Tuning a minibinder against a thioesterase

The target was Thioesterase-3 from Oceanospirillaceae, possibly a single domain of it: MSSQIKVRGFHIDVYQHVNNGRYMEFLEEARWEFMDHTGFAEKIAALGLSMVVVNTNINYRRPAVIHDVLDLGIRVAKIGSKSAVFEQTVTRQKDGATEMVVDATVTFCVMDPVAEKAVPLEGEIRTILEQVAEEAGA

The starting design was an 80-residue minibinder: GELTVEAEKFDGFLDIRVYLDDDFVFSNFDYSSDDLEFERMNMNVNAFGDITATKELYDKKKGKFIVIYVKNDEVTVEER

The site comprised a target strand from Val53 to Tyr60, loops carrying Tyr15 to Asn19 and Arg61 to Pro63, and helical Asn20, Gly21 and Met24. The binder's fourth strand paired with that strand, while its loop at 28 to 31 lay near target His17 and Asn20. All structures and binding effects here were computed, not measured. Each candidate carried several swaps, made on the best design so far, the baseline.

Arg40Lys/Ala47His replaced a strand arginine grazing target Tyr60 and a loop alanine backbone-bonded to target Val54. The candidate was predicted to bind more weakly. Both positions kept their contacts, though binder Phe13 left target Asn20, so the cause was unclear.

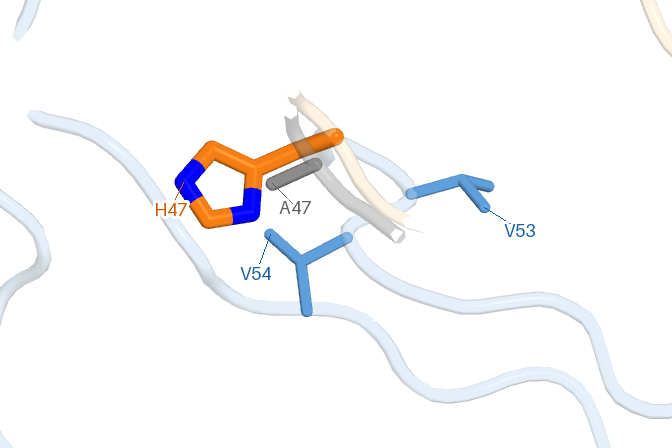
Ala47His by target Val53 and Val54, with old side chains gray, new ones orange and target residues blue. Each close-up shows one of several predicted models, with close polar atoms joined by dashes; the text follows the consensus of the predictions, so the two can differ.

In Phe10Ile/Phe29Asp/Lys55Leu, only loop residue Phe29 had a steady contact, a backbone hydrogen bond to target His17. These swaps were expected to enhance affinity and entered the baseline. Asp29 hydrogen-bonded to target Asn19, and binder Asn28 gained a backbone bond with target Asn20. A better-seated polar loop may have outweighed repulsion from nearby target Asp13.

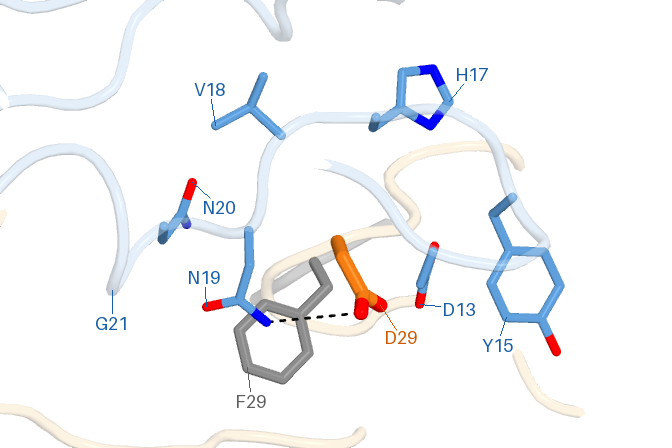
Phe29Asp among target Asp13, His17, Asn19 and Asn20.

Met43Phe/Asn44Leu altered the pairing strand, where Met43 was backbone-bonded to target Ile58 and Asn44 hydrogen-bonded to target Asn55 and Asn57. The change was computed to be unfavorable. Phe43 added packing on target Met24, Ile58 and Tyr60, which apparently did not repay Leu44's lost hydrogen bonds and a looser Asn28.

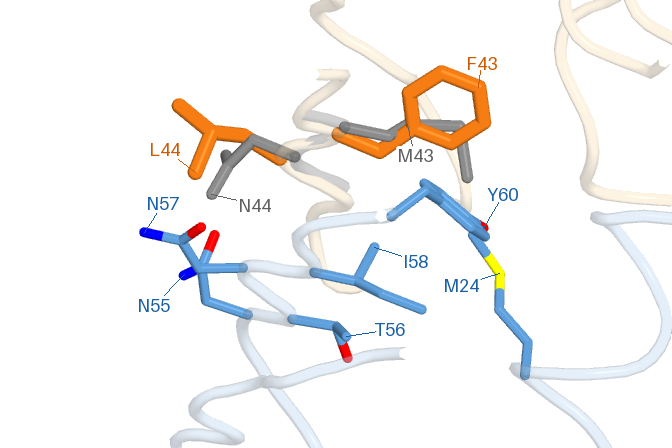
Met43Phe/Asn44Leu facing target Met24, Asn57, Ile58 and Tyr60.

Asn42Thr/Met43Gln changed Met43 again, along with an asparagine hydrogen-bonded to target Asn57, Asn59 and the Ile58 backbone. Binding was predicted to weaken. Gln43 preserved the strand pairing, but Thr42 reached only Asn59, perhaps too short to bridge the rest.

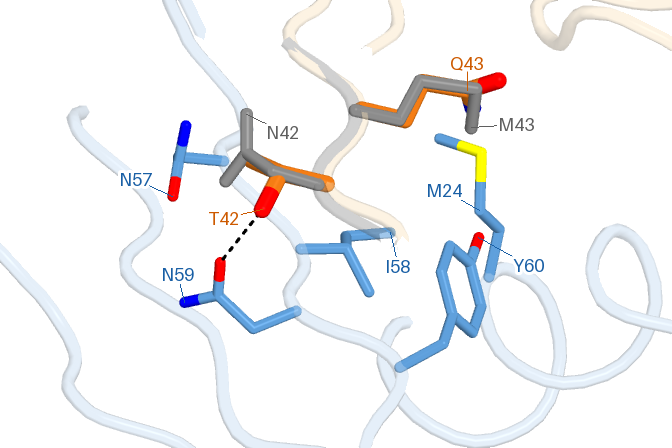
Asn42Thr/Met43Gln opposite target Asn57, Ile58 and Asn59.

Arg40Met/Ala47Pro returned to the residues beside target Tyr60 and Val54. This candidate was predicted to bind more tightly and became the baseline. Met40 packed on target Asn59, binder Phe13 reached target Met24, and the binder loop gained hydrogen bonds to His17 and Asn20. Proline, lacking an amide hydrogen, gave up the backbone bond but still leaned on Val54, and its rigidity may have compensated.

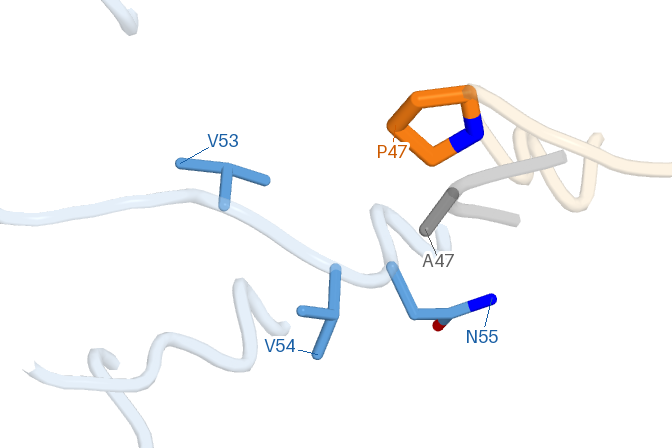
Ala47Pro beside target Val53, Val54 and Asn55.

Phe38Met/Met41Gln replaced strand residues resting on target Tyr60, with Met41 also backbone-bonded to it. The pair was expected to reduce affinity sharply. The binder shifted pose, with Gln41 pairing with target Ile58 instead. Altered packing around Tyr60 may have let the strand slip.

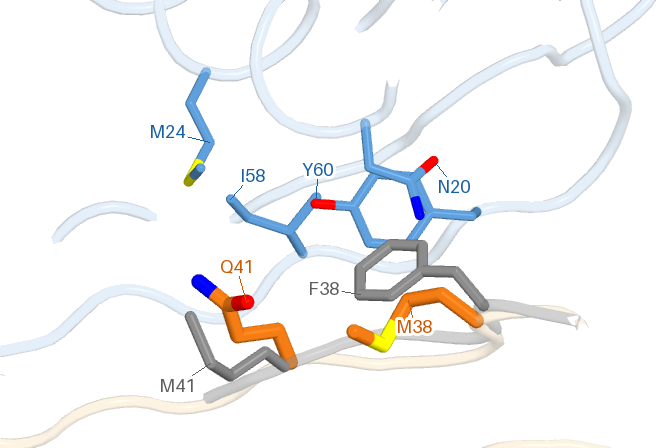
Phe38Met/Met41Gln near target Ile58 and Tyr60, with the old binder laid onto the new pose.

Tyr31Asp/Asn42His/Pro47Asp changed the bridging Asn42, the proline on target Val54, and a loop tyrosine that touched target His17, Asn20 and Pro63. It was computed to be highly unfavorable. Asp47 restored the backbone bond, but Asp31 lost Asn20 and Pro63, and His42 bonded only to target Asn57. Those losses probably dominated.

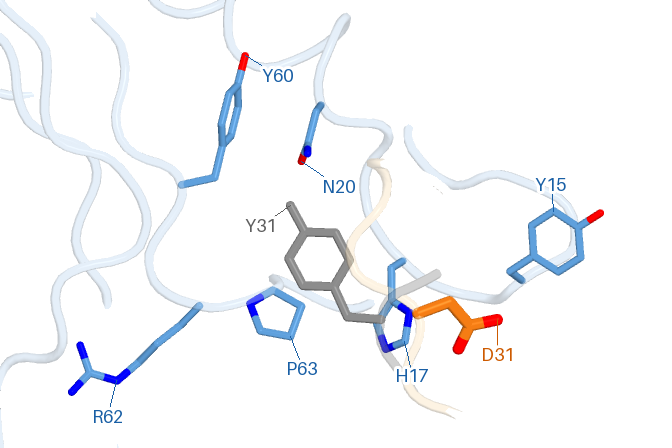
Tyr31Asp among target Tyr15, His17, Asn20 and Pro63.

In Asn28Ser/Asp30Asn/Asn46Ser, Asn28 had held target Asn20 through backbone and side chain, Asp30's backbone had bonded to target His17, and Asn46 had brushed target Val54. Much weaker binding was predicted. Ser28 retained only a backbone bond, and Asn30 traded His17 for target Tyr15, suggesting a loosened loop.

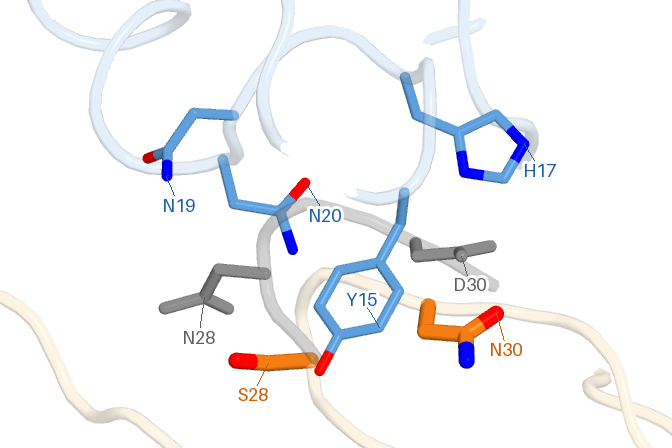
Asn28Ser/Asp30Asn near target Tyr15, His17 and Asn20.

Phe26Thr/Ser27Gly/Met41Ala trimmed third-strand residues skimming target Asn20 and His17, plus the methionine on target Tyr60. The swaps were predicted to impair binding. Ala41 kept methionine's contacts, while positions 26 and 27 lost theirs and Asn28's hold on Asn20 slackened. Glycine's flexibility may have unsettled the adjoining loop.

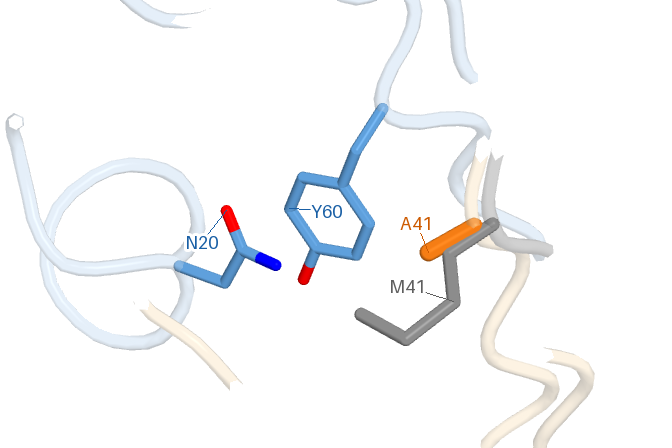
Met41Ala with target Asn20 and Tyr60.

Asn28Asp/Met43Gln altered the binder's links to target Asn20 and Ile58. Affinity was expected to fall steeply. In a new pose, Asp28 had no steady contact and Gln43 paired with target Thr56. Gln43 had stayed in register earlier, casting suspicion on Asp28, whose side chain cannot donate a hydrogen bond as asparagine's can.

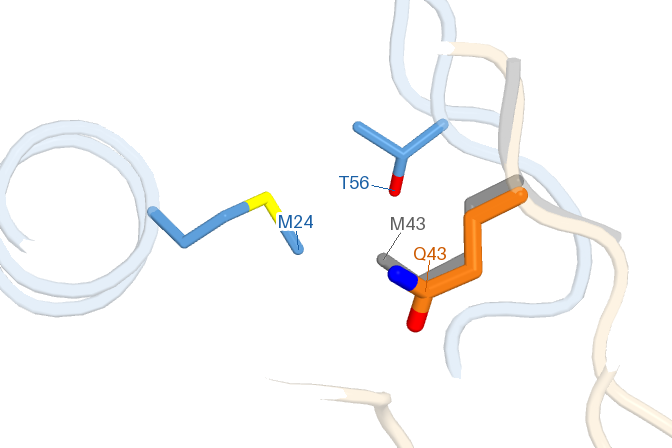
Met43Gln near target Met24 and Thr56, with the old binder laid onto the new pose.

Asp15Ser/Asn28Asp/Tyr31Phe changed a second-strand residue with no steady contact and the loop residues gripping target Asn20. The candidate was predicted to bind far more weakly. Asp28 only grazed Asn20 and Phe31 lost steady contact, hinting that an aromatic ring alone could not replace tyrosine.

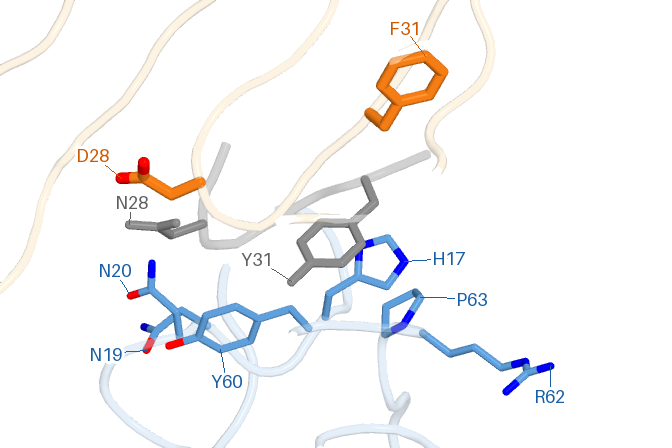
Asn28Asp/Tyr31Phe near target His17, Asn20 and Pro63.

Asn28Asp/Asp29Phe/Met40Ser replaced residues contacting, in turn, target Asn20, His17 with Asn19, and Asn59. This was computed to be strongly unfavorable. Phe29 lay against target Tyr23 and Tyr60 through Pro63, Asp28 bonded to Asn19, and Ser40 left Asn59. The new packing seemingly came at the cost of the loop's original hydrogen bonds.

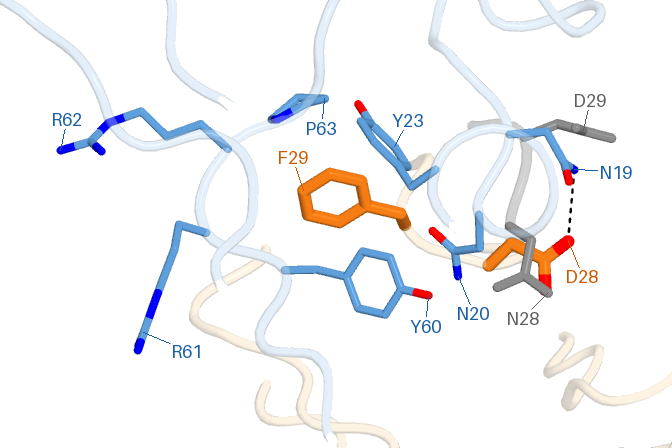
Asn28Asp/Asp29Phe near target Asn19, Asn20, Tyr23 and Tyr60, with the old binder laid onto the new pose.

Met40Ile/Asn42Ser swapped strand residues that both touched target Asn59. It was predicted to weaken binding greatly. The binder could not be placed reliably, so no contacts were available to explain why.

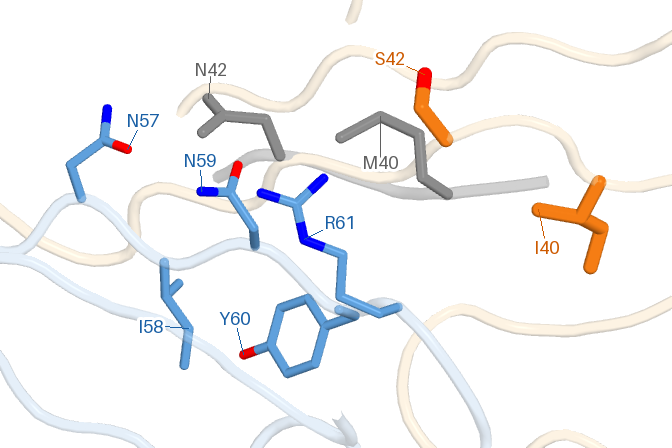
Met40Ile/Asn42Ser near target Asn57 and Asn59, with the variant laid onto the earlier pose.

Tyr31Arg/Asn44Gln replaced the tyrosine spanning target His17, Asn20 and Pro63 and an asparagine bonded to target Asn55. A large loss of affinity was expected. The pose was again uncertain, leaving the lost tyrosine a plausible but untested cause.

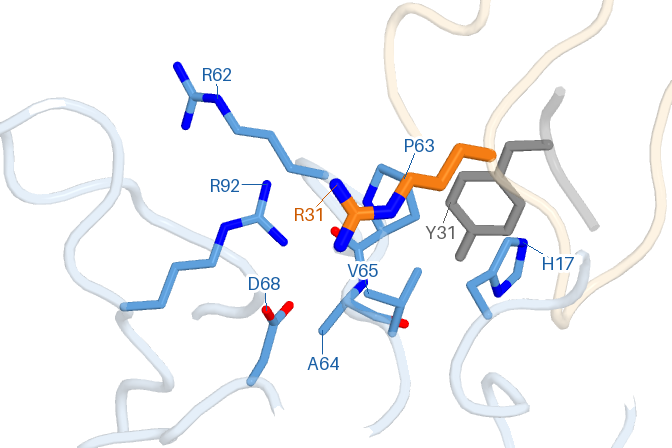
Tyr31Arg near target His17, Arg62 and Pro63, with the variant laid onto the earlier pose.

Phe38Tyr/Pro47Gln changed residues packed on target Tyr60 and Val54. The swaps were predicted to impair binding. Tyr38 hydrogen-bonded to Tyr60's backbone and Gln47 to Val54's, but binder Phe13 left target Met24 and Asn28 lost a bond to target Asn20. Those distant losses may have mattered more.

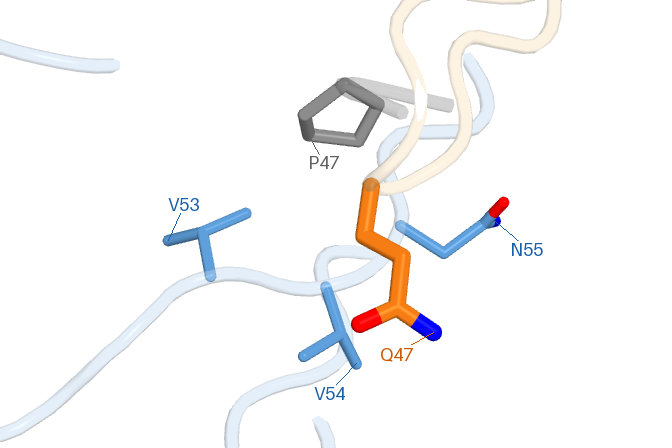
Pro47Gln beside target Val53, Val54 and Asn55.

Asn28Ile/Asn46Met put hydrophobic side chains in place of asparagines that gripped target Asn20 and brushed target Val54. Far weaker binding was predicted. Met46 added little, and Ile28 packed on Asn20 without hydrogen bonds, suggesting that packing alone was insufficient there.

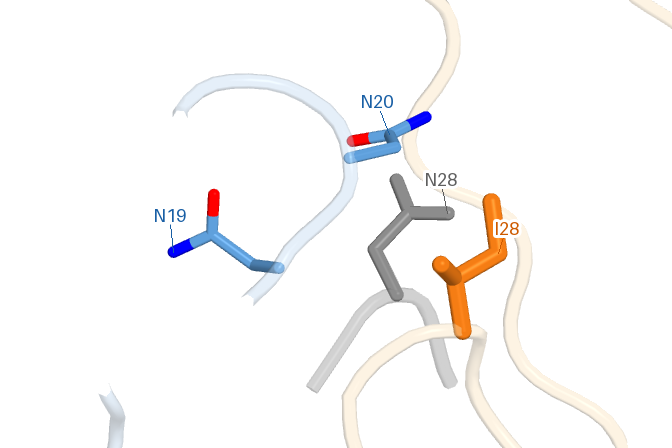
Asn28Ile beside target Asn19 and Asn20.

Ser27Gln/Tyr31Lys/Phe38Tyr altered the serine skimming target His17, the loop tyrosine and the phenylalanine on target Tyr60. The combination was computed to be very unfavorable. Gln27 grazed target Asn19 and Tyr38 again bonded to Tyr60's backbone. Lys31 lay on target Tyr15 and His17 but abandoned Asn20 and Pro63, likely the costlier change.

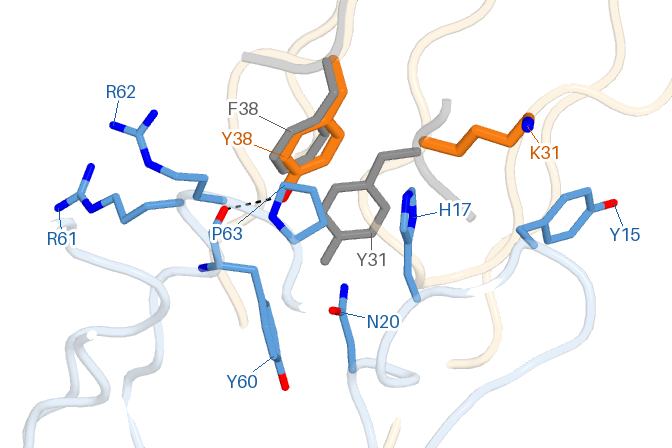
Tyr31Lys/Phe38Tyr near target Tyr15, His17, Tyr60 and Pro63.

The best design overall carried Phe10Ile/Phe29Asp/Arg40Met/Ala47Pro/Lys55Leu and was predicted to bind far more tightly than the start, with a confidently modelled interface: GELTVEAEKIDGFLDIRVYLDDDFVFSNDDYSSDDLEFEMMNMNVNPFGDITATLELYDKKKGKFIVIYVKNDEVTVEER

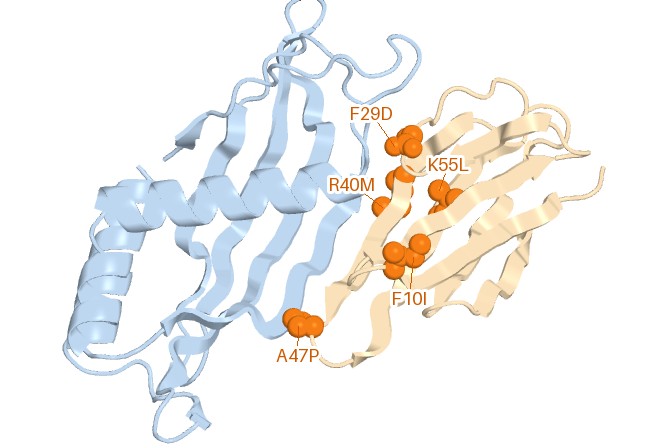
The final complex, with the target pale blue, the binder pale orange and side chains that differ from the start as orange spheres.

No swap was tested alone, so the lessons were patterns across candidates. The predictions favored a binder strand whose residues 41, 43 and 45 paired with target Tyr60, Ile58 and Thr56, with Asn42 and Asn44 offering amides to the target's asparagines. Around it they favored nonpolar packing: Phe38 and Met41 on target Tyr60, Met40 on Asn59, Pro47 on Val54, and Phe13 and Val45 on Met24.

In the binder loop, they favored hydrogen bonding to target His17, Asn19 and Asn20, with an amide at 28, a small polar aspartate at 29 and tyrosine's ring and hydroxyl at 31. Every candidate that replaced Asn28 or Tyr31 was predicted to bind far more weakly. The predictions also argued against replacing Asn42, and against gaining packing or a hydrogen bond elsewhere at the expense of the loop's hold on target Asn20.